# Mutational analysis of a minibinder against a transposase IS200-like protein

The target was the transposase IS200-like domain-containing protein from Caldilineaceae bacterium.

Target sequence: MASFAEFFTANLFFVTQHSVGGEPVLVNEMMMRLMQVALNWAKERAPYERVGYLFLPDQIHLLLRPTGTATLDRIMQRTRQRFQLEYHELLNMPGETLLWQEDYEARRVQDVEQLALYLDAMHLLPVERGLVEQPAAWPYSSVTLWQERGIYPPRWGWRVPTTVPNDS

Starting binder sequence: MTLLELIKSKGMTDEKIDEVEKEMIKIAKDNPEKYPFLSDLIKPRADYIKEKYPSLNLTKEDSLGIIEYILVYKNN

Modelled complex:
């Protein structure tokens, strides 16, 4: 008998990509948009579905499901390479300095309960970090898409928990 | 076979799936103190789906799969 475990969360990953040395790379709207462009470019060559995202100046978080024959390694490699190429060309800089670490952190999402935990933790992180007072005030987040679906209540996340599951 | 095809093979019609989604949204909207996080909603809604459609003999895994479809695929 076919089951839930055969189709979805077996290939869904919570991904964290850090900048080299924790340096802020995504420092303005242009750089934030460049990351979206790099992710979209990578998707064309290594297809995936993006369930959620959060961009911070020194790291990005993604909930990704690779599709077809694509692998997470290929998706992240192509994203980093495209971002760094465009960044160096845009800023007219030599391409000798890496901006993103070559490794990334990934955890396989085991079920829909864990998916919900990752979404909650990721969407709350800008509030936890003191960047904003509510999740939707951070524009580089999937939280507004999820709020528009009606699943998060209007004042969700205005309370900052002390033990958010985000240090995995 | 797609996740939607699997769900429909369990007897969950489009109408039942829409009903589950609407109820999930309503519960979240009306009970922010009881369900402050999405993660708090998942298990109670899976249990409720089993109770709501007893003739379908849904397992807990089936009910979680229906919720996954709603969260990830239905409106993506």
């Amino acid at each position: 008998m076919a089951s839930f475990a055969e189709f979805f969360t077996a290939n869904l990953f919570f991904v964290t990509q850090h900048s080299v040395g924790g340096e802020p790379v995504l420092v303005n709207e242009m750089m934030m948009r460049l990351m979206q462009v790099a992710l979209n470019w990578a998707k064309e060559r290594a297809p995936y579905e993006r369930v959620g995202y959060l961009f911070l100046p020194d790291q990005i978080h993604l909930l990704l499901r690779p599709t077809g024959t694509a692998t997470l390694d290929r998706i992240m490699q192509r994203t980093r390479q495209r971002f760094q190429l465009e960044y160096h060309e845009l800023l007219n800089m030599p391409g000798e300095t890496l901006l993103w670490q070559e490794d990334y952190e990934a955890r396989r999402v085991q079920d829909v309960e864990q998916l919900a935990l990752y979404l909650d933790a990721m969407h709350l992180l800008p509030v936890e970090r003191g960047l904003v007072e509510q999740p939707a005030a951070w524009p580089y987040s999937s939280v507004t898409l999820w709020q528009e679906r009606g699943i998060y209540p209007p004042r969700w996340g205005w309370r900052v928990p002390t033990t958010v599951p985000n240090d995995s | 076979m797609t996740l939607l095809e699997l769900i429909k093979s369990k007897g969950m019609t489009d109408e039942k799936i829409d009903e589950v989604e609407k109820e999930m949204i309503k519960i979240a909207k009306d009970n922010p103190e009881k369900y402050p996080f999405l993660s708090d909603l998942i298990k109670p809604r899976a249990d409720y789906i089993k109770e709501k459609y007893p003739s379908l003999n849904l397992t807990k895994e089936d009910s979680l799969g229906i919720i996954e479809y709603i969260l990830v695929y239905k409106n993506n």

All structures and outcomes reported here are model predictions, and none was measured experimentally.

## E68->H

The E68->H variant was predicted to bind the target about as tightly as the baseline, the best design so far, which at this point was the starting binder. In the binder's fourth helix, E68 lay against target F8 and V112, and histidine kept both contacts. These partners are nonpolar, so the glutamate's charge probably contributed little. Elsewhere, binder L71 gained a contact with target L115, while binder M1 lost target F7. The mutation was not kept.

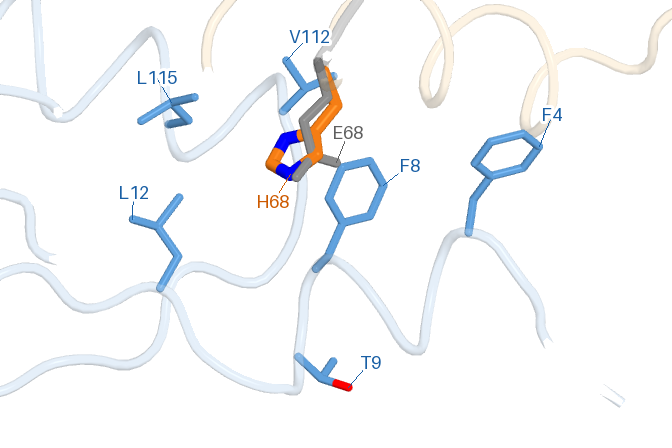
E68->H near target F8 and V112, with the old side chain in gray, the new one in orange and target residues in blue. Each close-up shows one of several predicted models, with close polar atoms joined by dashes; some don't hold up in repeat predictions, and the text doesn't count them.

## E21->H and L71->N

With E21->H and L71->N together, predicted binding was far worse. In the baseline, E21 in the second helix only grazed target R149, whereas L71 in the fourth helix rested on target W146 and hydrogen-bonded to R149 through its backbone. The variant could not be placed on the target with confidence, so its contacts are unknown. Losing a hydrophobic partner for the tryptophan is a plausible cause, as is losing a negative charge near the arginine, but the two were not separated. Both mutations were discarded.

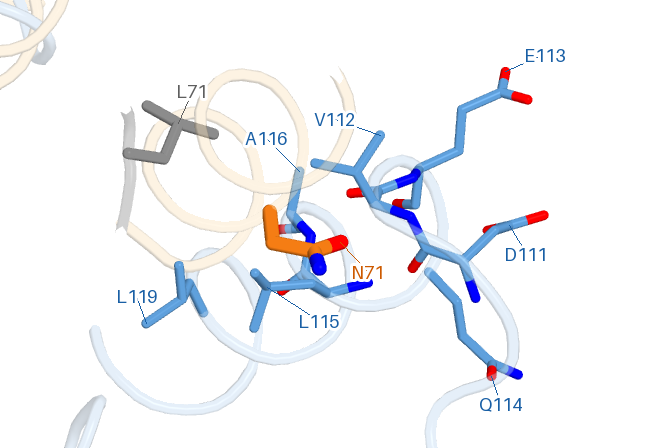
L71->N, with the variant laid onto the earlier design's pose, near target V112, L115, A116 and L119.

## M1->L and L38->F

Predicted affinity after M1->L and L38->F stood far below that of the baseline. M1, at the binder's N-terminus, had touched target F7. L38, in the third helix, had sat among target A116, I151 and Y152, with its backbone hydrogen-bonded to target D120. No reliable pose emerged for the variant. A phenyl ring may have been too large for the space that leucine filled, although an effect of M1->L could not be excluded. Neither mutation was retained.

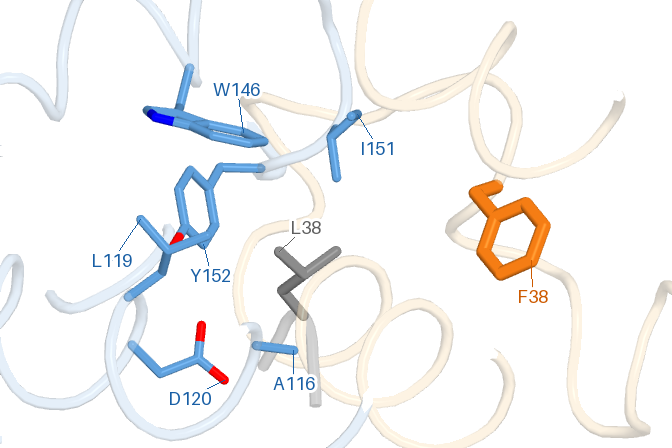
L38->F, with the variant laid onto the earlier design's pose, among target A116, D120, I151 and Y152.

## M24->Y

The M24->Y variant was predicted to bind less tightly than the baseline. M24, in the second helix, had made only marginal contact with target I151. Tyrosine packed against that residue, and binder K10 also reached target F4. These additions did not explain the decline, but they showed that more contact need not improve a prediction. Methionine was retained.

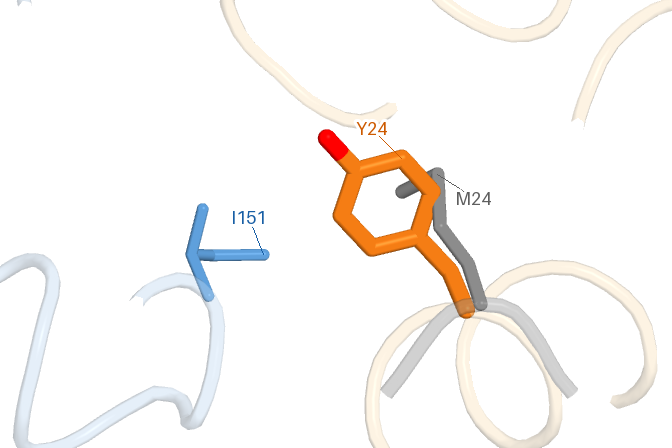
M24->Y beside target I151.

## Y73->F and N75->H

The variant carrying Y73->F and N75->H was predicted to bind the target better. At the end of the fourth helix, F73 lay against target R65 as the tyrosine had, so that contact did not require the hydroxyl. In the following loop, N75 had only brushed target R149, whereas H75 packed against it. Binder L41 also gained a contact with target P153, and binder R45 formed a hydrogen bond to the backbone of target I151, while the contact between binder M1 and target F7 was lost.

A flat imidazole ring can lie favorably along an arginine side chain, and the additional contacts suggested a closer fit to the target's R149–P153 stretch. Neither mutation was tested alone, so the gain belonged to the pair. This variant became the baseline.

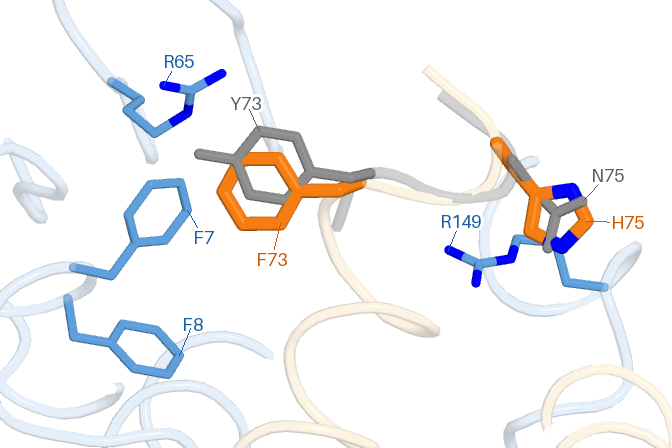
Y73->F and N75->H with target R65 and R149.

## L3->Y

Predicted affinity after L3->Y was level with that of the baseline. L3, in the first helix, contacted target F4 and F7, and tyrosine did the same. This aromatic patch appeared to accept either an aliphatic or an aromatic partner, with no evident benefit from the larger ring. The baseline was unchanged.

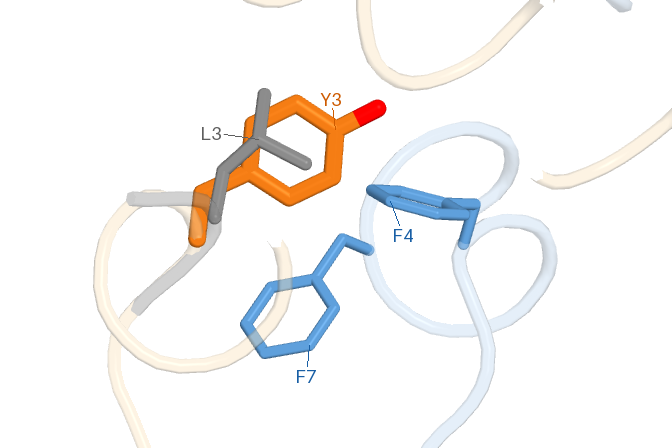
L3->Y against target F4 and F7.

## P32->Q

The P32->Q variant was predicted to bind far less tightly than the baseline. P32, in the loop between the second and third helices, had been just within reach of target P154. Glutamine instead contacted target P153, and the binder shifted on the target. Binder L3 gained target F8, binder E21 formed a salt bridge with target R149, and the backbone of binder P36 hydrogen-bonded to target W156. However, binder S39 lost its contact with target A116 and both its side-chain and backbone hydrogen bonds to target D120.

Proline restricts backbone geometry, and it may have held the loop so that S39 could meet D120. The new contacts evidently did not compensate, and the mutation was rejected.

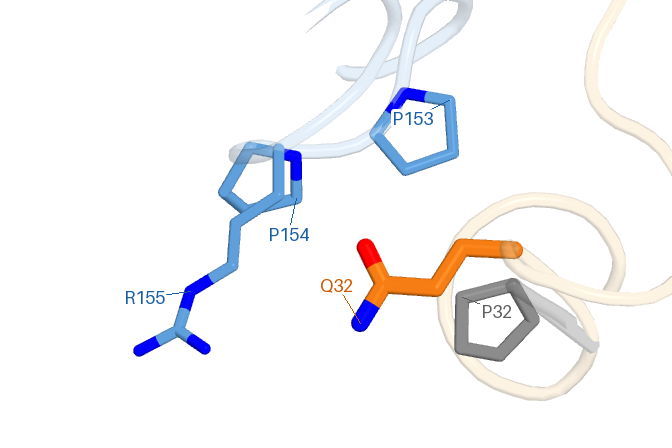
P32->Q near target P153, P154 and R155.

## F37->H and L38->N

With F37->H and L38->N, the binder was predicted to bind about the same. F37, in the loop just before the third helix, had lain against target D120, L124 and W156. Histidine exchanged this packing for a hydrogen bond to W156. N38 kept the backbone hydrogen bond to target D120 and the contact with target Y152, but lost those that leucine had made with target A116 and L119.

Asparagine is close to leucine in size, which may explain why it was accommodated despite its polarity. The new hydrogen bond may also have offset some lost packing. The pair was not carried forward.

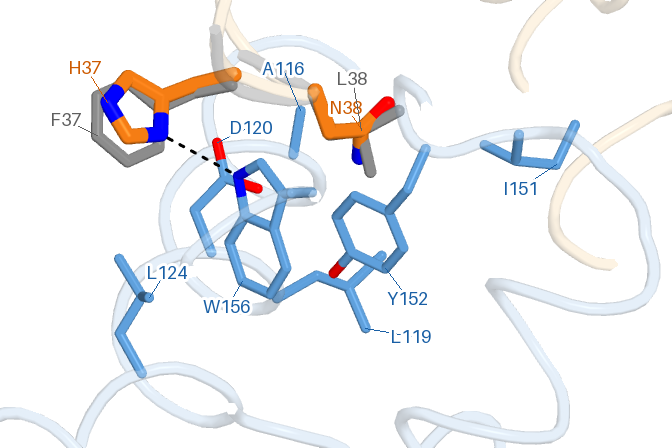
F37->H and L38->N among target A116, L119, D120, L124, Y152 and W156.

## L41->H and D62->E

Predicted affinity after L41->H and D62->E matched that of the baseline. In the third helix, L41 had touched target P153, but histidine made no persistent contact. In the fourth helix, E62 lay against target F4 as the aspartate had. The hydrogen bond from binder R45 to the backbone of target I151 disappeared, while one formed between the backbone of binder P36 and target W156. The L41 and R45 contacts thus seemed dispensable in this setting. Neither mutation was adopted.

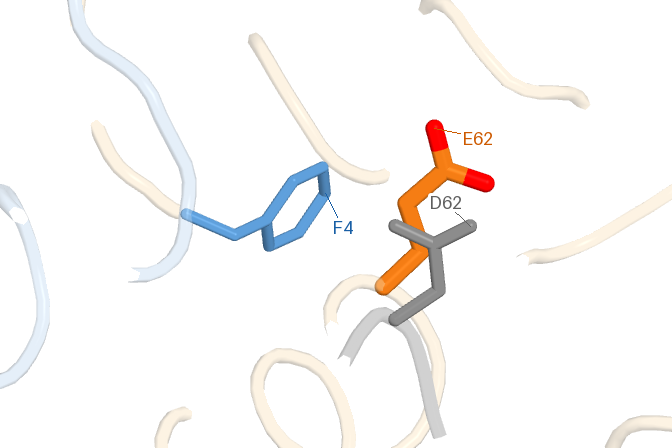
D62->E beside target F4.

## L38->K

The L38->K variant was predicted to bind far less tightly than the baseline. Lysine preserved the contacts with target L119 and Y152 and the backbone hydrogen bond to target D120. It also packed against D120 and formed a salt bridge with it, but lost target A116. Since asparagine had been tolerated here alongside F37->H, polarity alone was an unlikely explanation. More probably, a long, charged side chain fitted this largely nonpolar pocket poorly, at a cost the salt bridge could not repay. Leucine was retained.

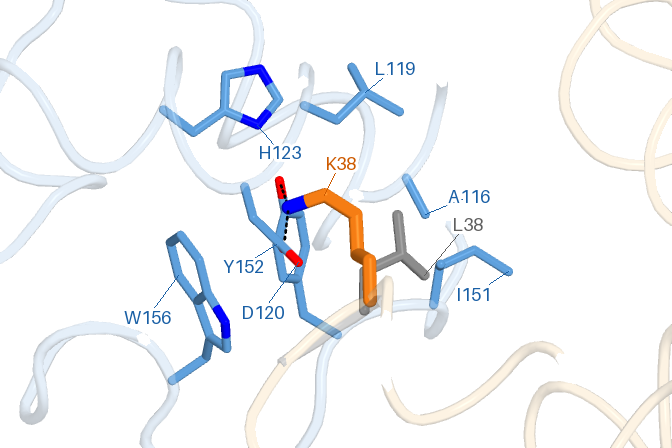
L38->K among target A116, L119, D120 and Y152.

## F37->Y and I66->V

The combination of F37->Y and I66->V was predicted to bind about as well as the baseline. Y37 kept the phenylalanine's contacts with target D120, L124 and W156 and additionally reached target R159. Position 66, in the fourth helix, had no consistent contact with the target as either isoleucine or valine. The longer reach of tyrosine brought no net gain in this pairing, and both mutations were dropped.

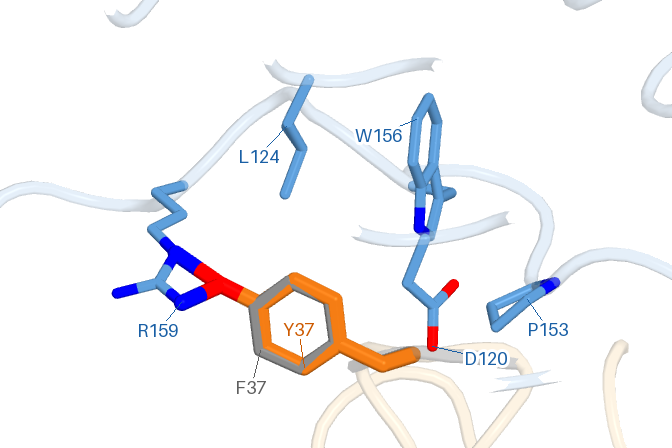
F37->Y with target D120, L124, W156 and R159.

## E23->Q

Predicted affinity after E23->Q stood above that of the baseline. Position 23, in the second helix, made no sustained contact with the target before or after the mutation, so the contacts did not account for the gain. Removing a negative charge might have eased repulsion within the binder or toward the target, but this remained conjecture. The variant became the baseline, now carrying E23->Q, Y73->F and N75->H.

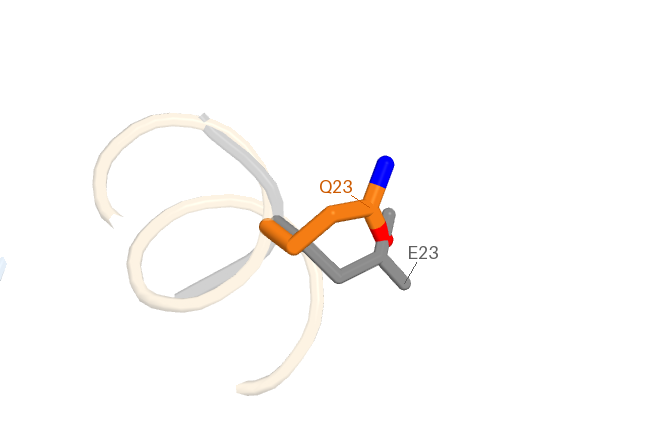
E23->Q, with no target residue close enough to be drawn.

## F37->Y

The F37->Y variant, this time without I66->V, was predicted to bind less tightly than the baseline. Tyrosine again contacted target D120, L124 and W156, but it did not engage target R159, and binder H75 lost its contact with target R149. The local contacts offered no clear reason for the decline. The earlier tyrosine variant differed at positions 23 and 66, so the two supported only the conclusion that the added hydroxyl gave no advantage. Phenylalanine was retained.

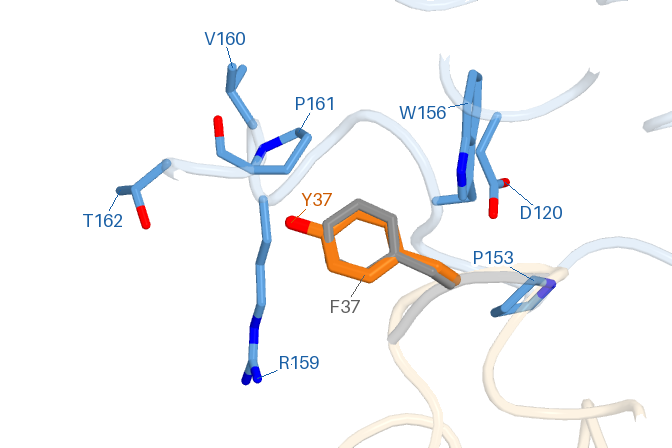
F37->Y near target D120, W156 and R159.

## L38->R

With L38->R, predicted binding was far worse. In this baseline, L38 contacted target A116, L119, I151 and Y152. Arginine kept L119 and Y152 and extended to target W146, but gave up A116, I151 and the backbone hydrogen bond to target D120. The neighboring binder residue S39 also lost A116.

Lysine, arginine and phenylalanine (the last with M1->L) had each accompanied a large predicted loss at this position, whereas asparagine (with F37->H) had not. The simplest inference was that the pocket required a compact side chain, with positive charge a possible further penalty. The mutation was discarded.

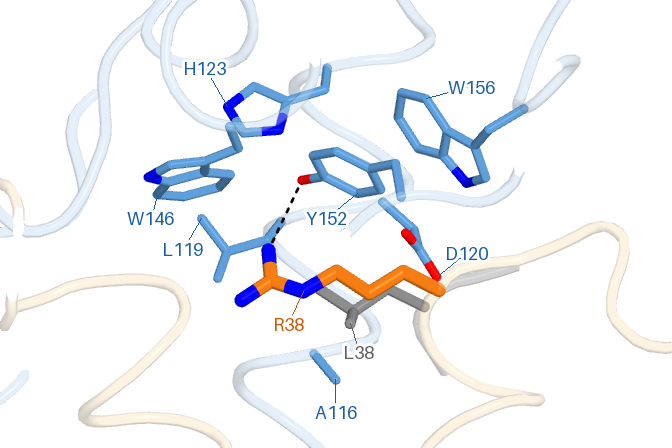
L38->R among target A116, L119, D120, W146 and Y152.

## S63->K

Predicted affinity after S63->K fell far below that of the baseline. S63, in the fourth helix, had no regular contact with the target, and the variant could not be docked reliably, so contacts gave no explanation. Its neighbors D62 and L64 did meet target F4 and V112, respectively, and replacing a small serine with a long, charged lysine may have disturbed the binder's structure around them. Serine was retained.

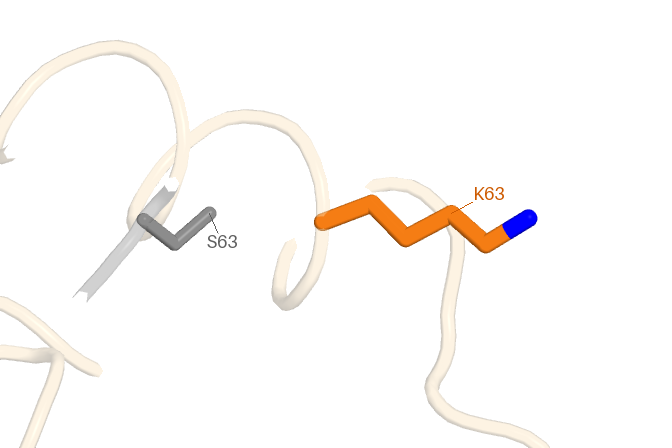
S63->K, with the variant laid onto the earlier design's pose and no target residue close enough to be drawn.

## K50->I

The K50->I variant was predicted to bind about as tightly as the baseline. Neither lysine nor isoleucine at this third-helix position engaged the target consistently, which may explain why exchanging a charged side chain for a hydrophobic one mattered so little. The mutation was not kept.

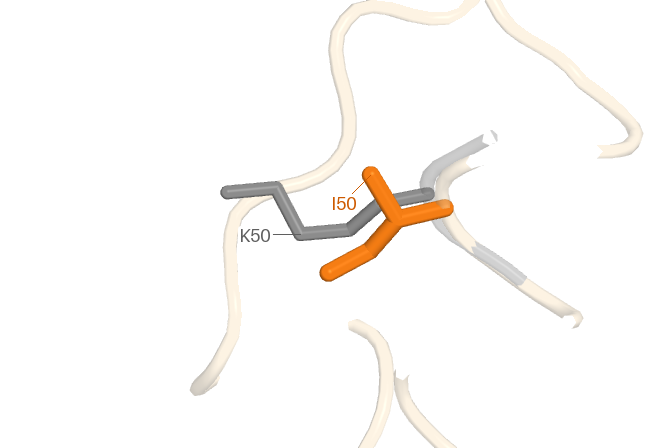
K50->I, with no target residue close enough to be drawn.

## I70->H

The binder carrying I70->H was predicted to bind far worse. I70, in the fourth helix, had hydrogen-bonded to target R149 through its backbone, and the variant's placement on the target was too uncertain to assign contacts. Histidine could in principle make the same backbone bond, so the effect was probably indirect. The isoleucine side chain may have supported the packing that positioned this end of the helix. The mutation was rejected.

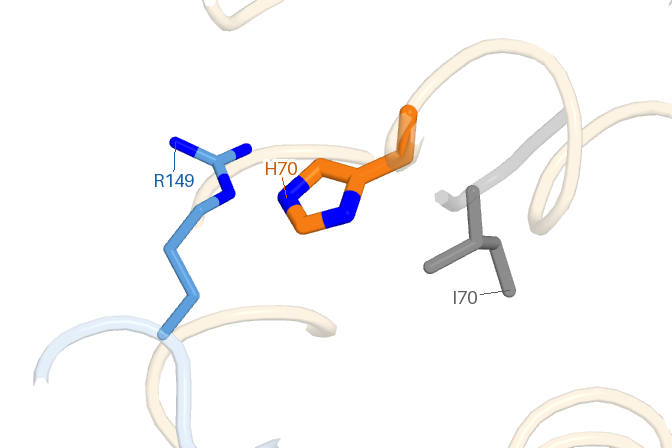
I70->H, with the variant laid onto the earlier design's pose, near target R149.

## Final design

The best design was the E23->Q variant, which also carried Y73->F and N75->H. It was predicted to bind far better than the starting binder, and its interface was modelled with confidence.

Final binder sequence: MTLLELIKSKGMTDEKIDEVEKQMIKIAKDNPEKYPFLSDLIKPRADYIKEKYPSLNLTKEDSLGIIEYILVFKHN

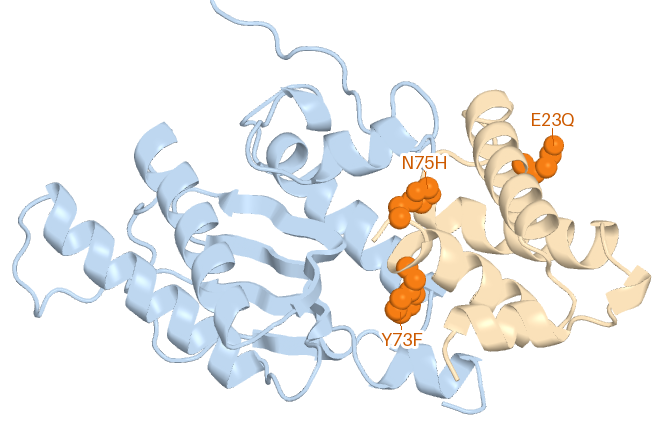
The final complex, with the target in pale blue, the binder in pale orange and the side chains that differ from the start as orange spheres.

## What the predictions favor

The predictions favored a largely nonpolar interface with hydrogen bonds to target D120 and R149. At its center, binder F37 covered target L124 and W156, L38 filled the pocket formed by target A116, L119, I151 and Y152, and S39 hydrogen-bonded to D120. This arrangement appeared to call for a ring at position 37, with no benefit from tyrosine, a compact, uncharged side chain at 38, and preserved hydrogen bonding at 39.

Around target R149, the favored binder had hydrophobic I70 and L71, whose backbones bonded to the arginine, with L71 also resting on target W146 and I151. F73 against target R65 and H75 against R149 were favored as a pair. Binder L3, L6 and I7 covered the target's F4 and F7 patch, while I42, L64 and E68 surrounded target V112. Positions 3 and 68 each accepted a ring without gain. Away from the interface, glutamine was preferred to glutamate at position 23.

The predictions argued against long or bulky side chains at position 38, even one offering a salt bridge, and against tyrosine at 24 or the pairing of E21->H with L71->N. They also favored keeping P32, S63 and I70, whose side chains made little or no contact with the target but may have held the contacting residues in place.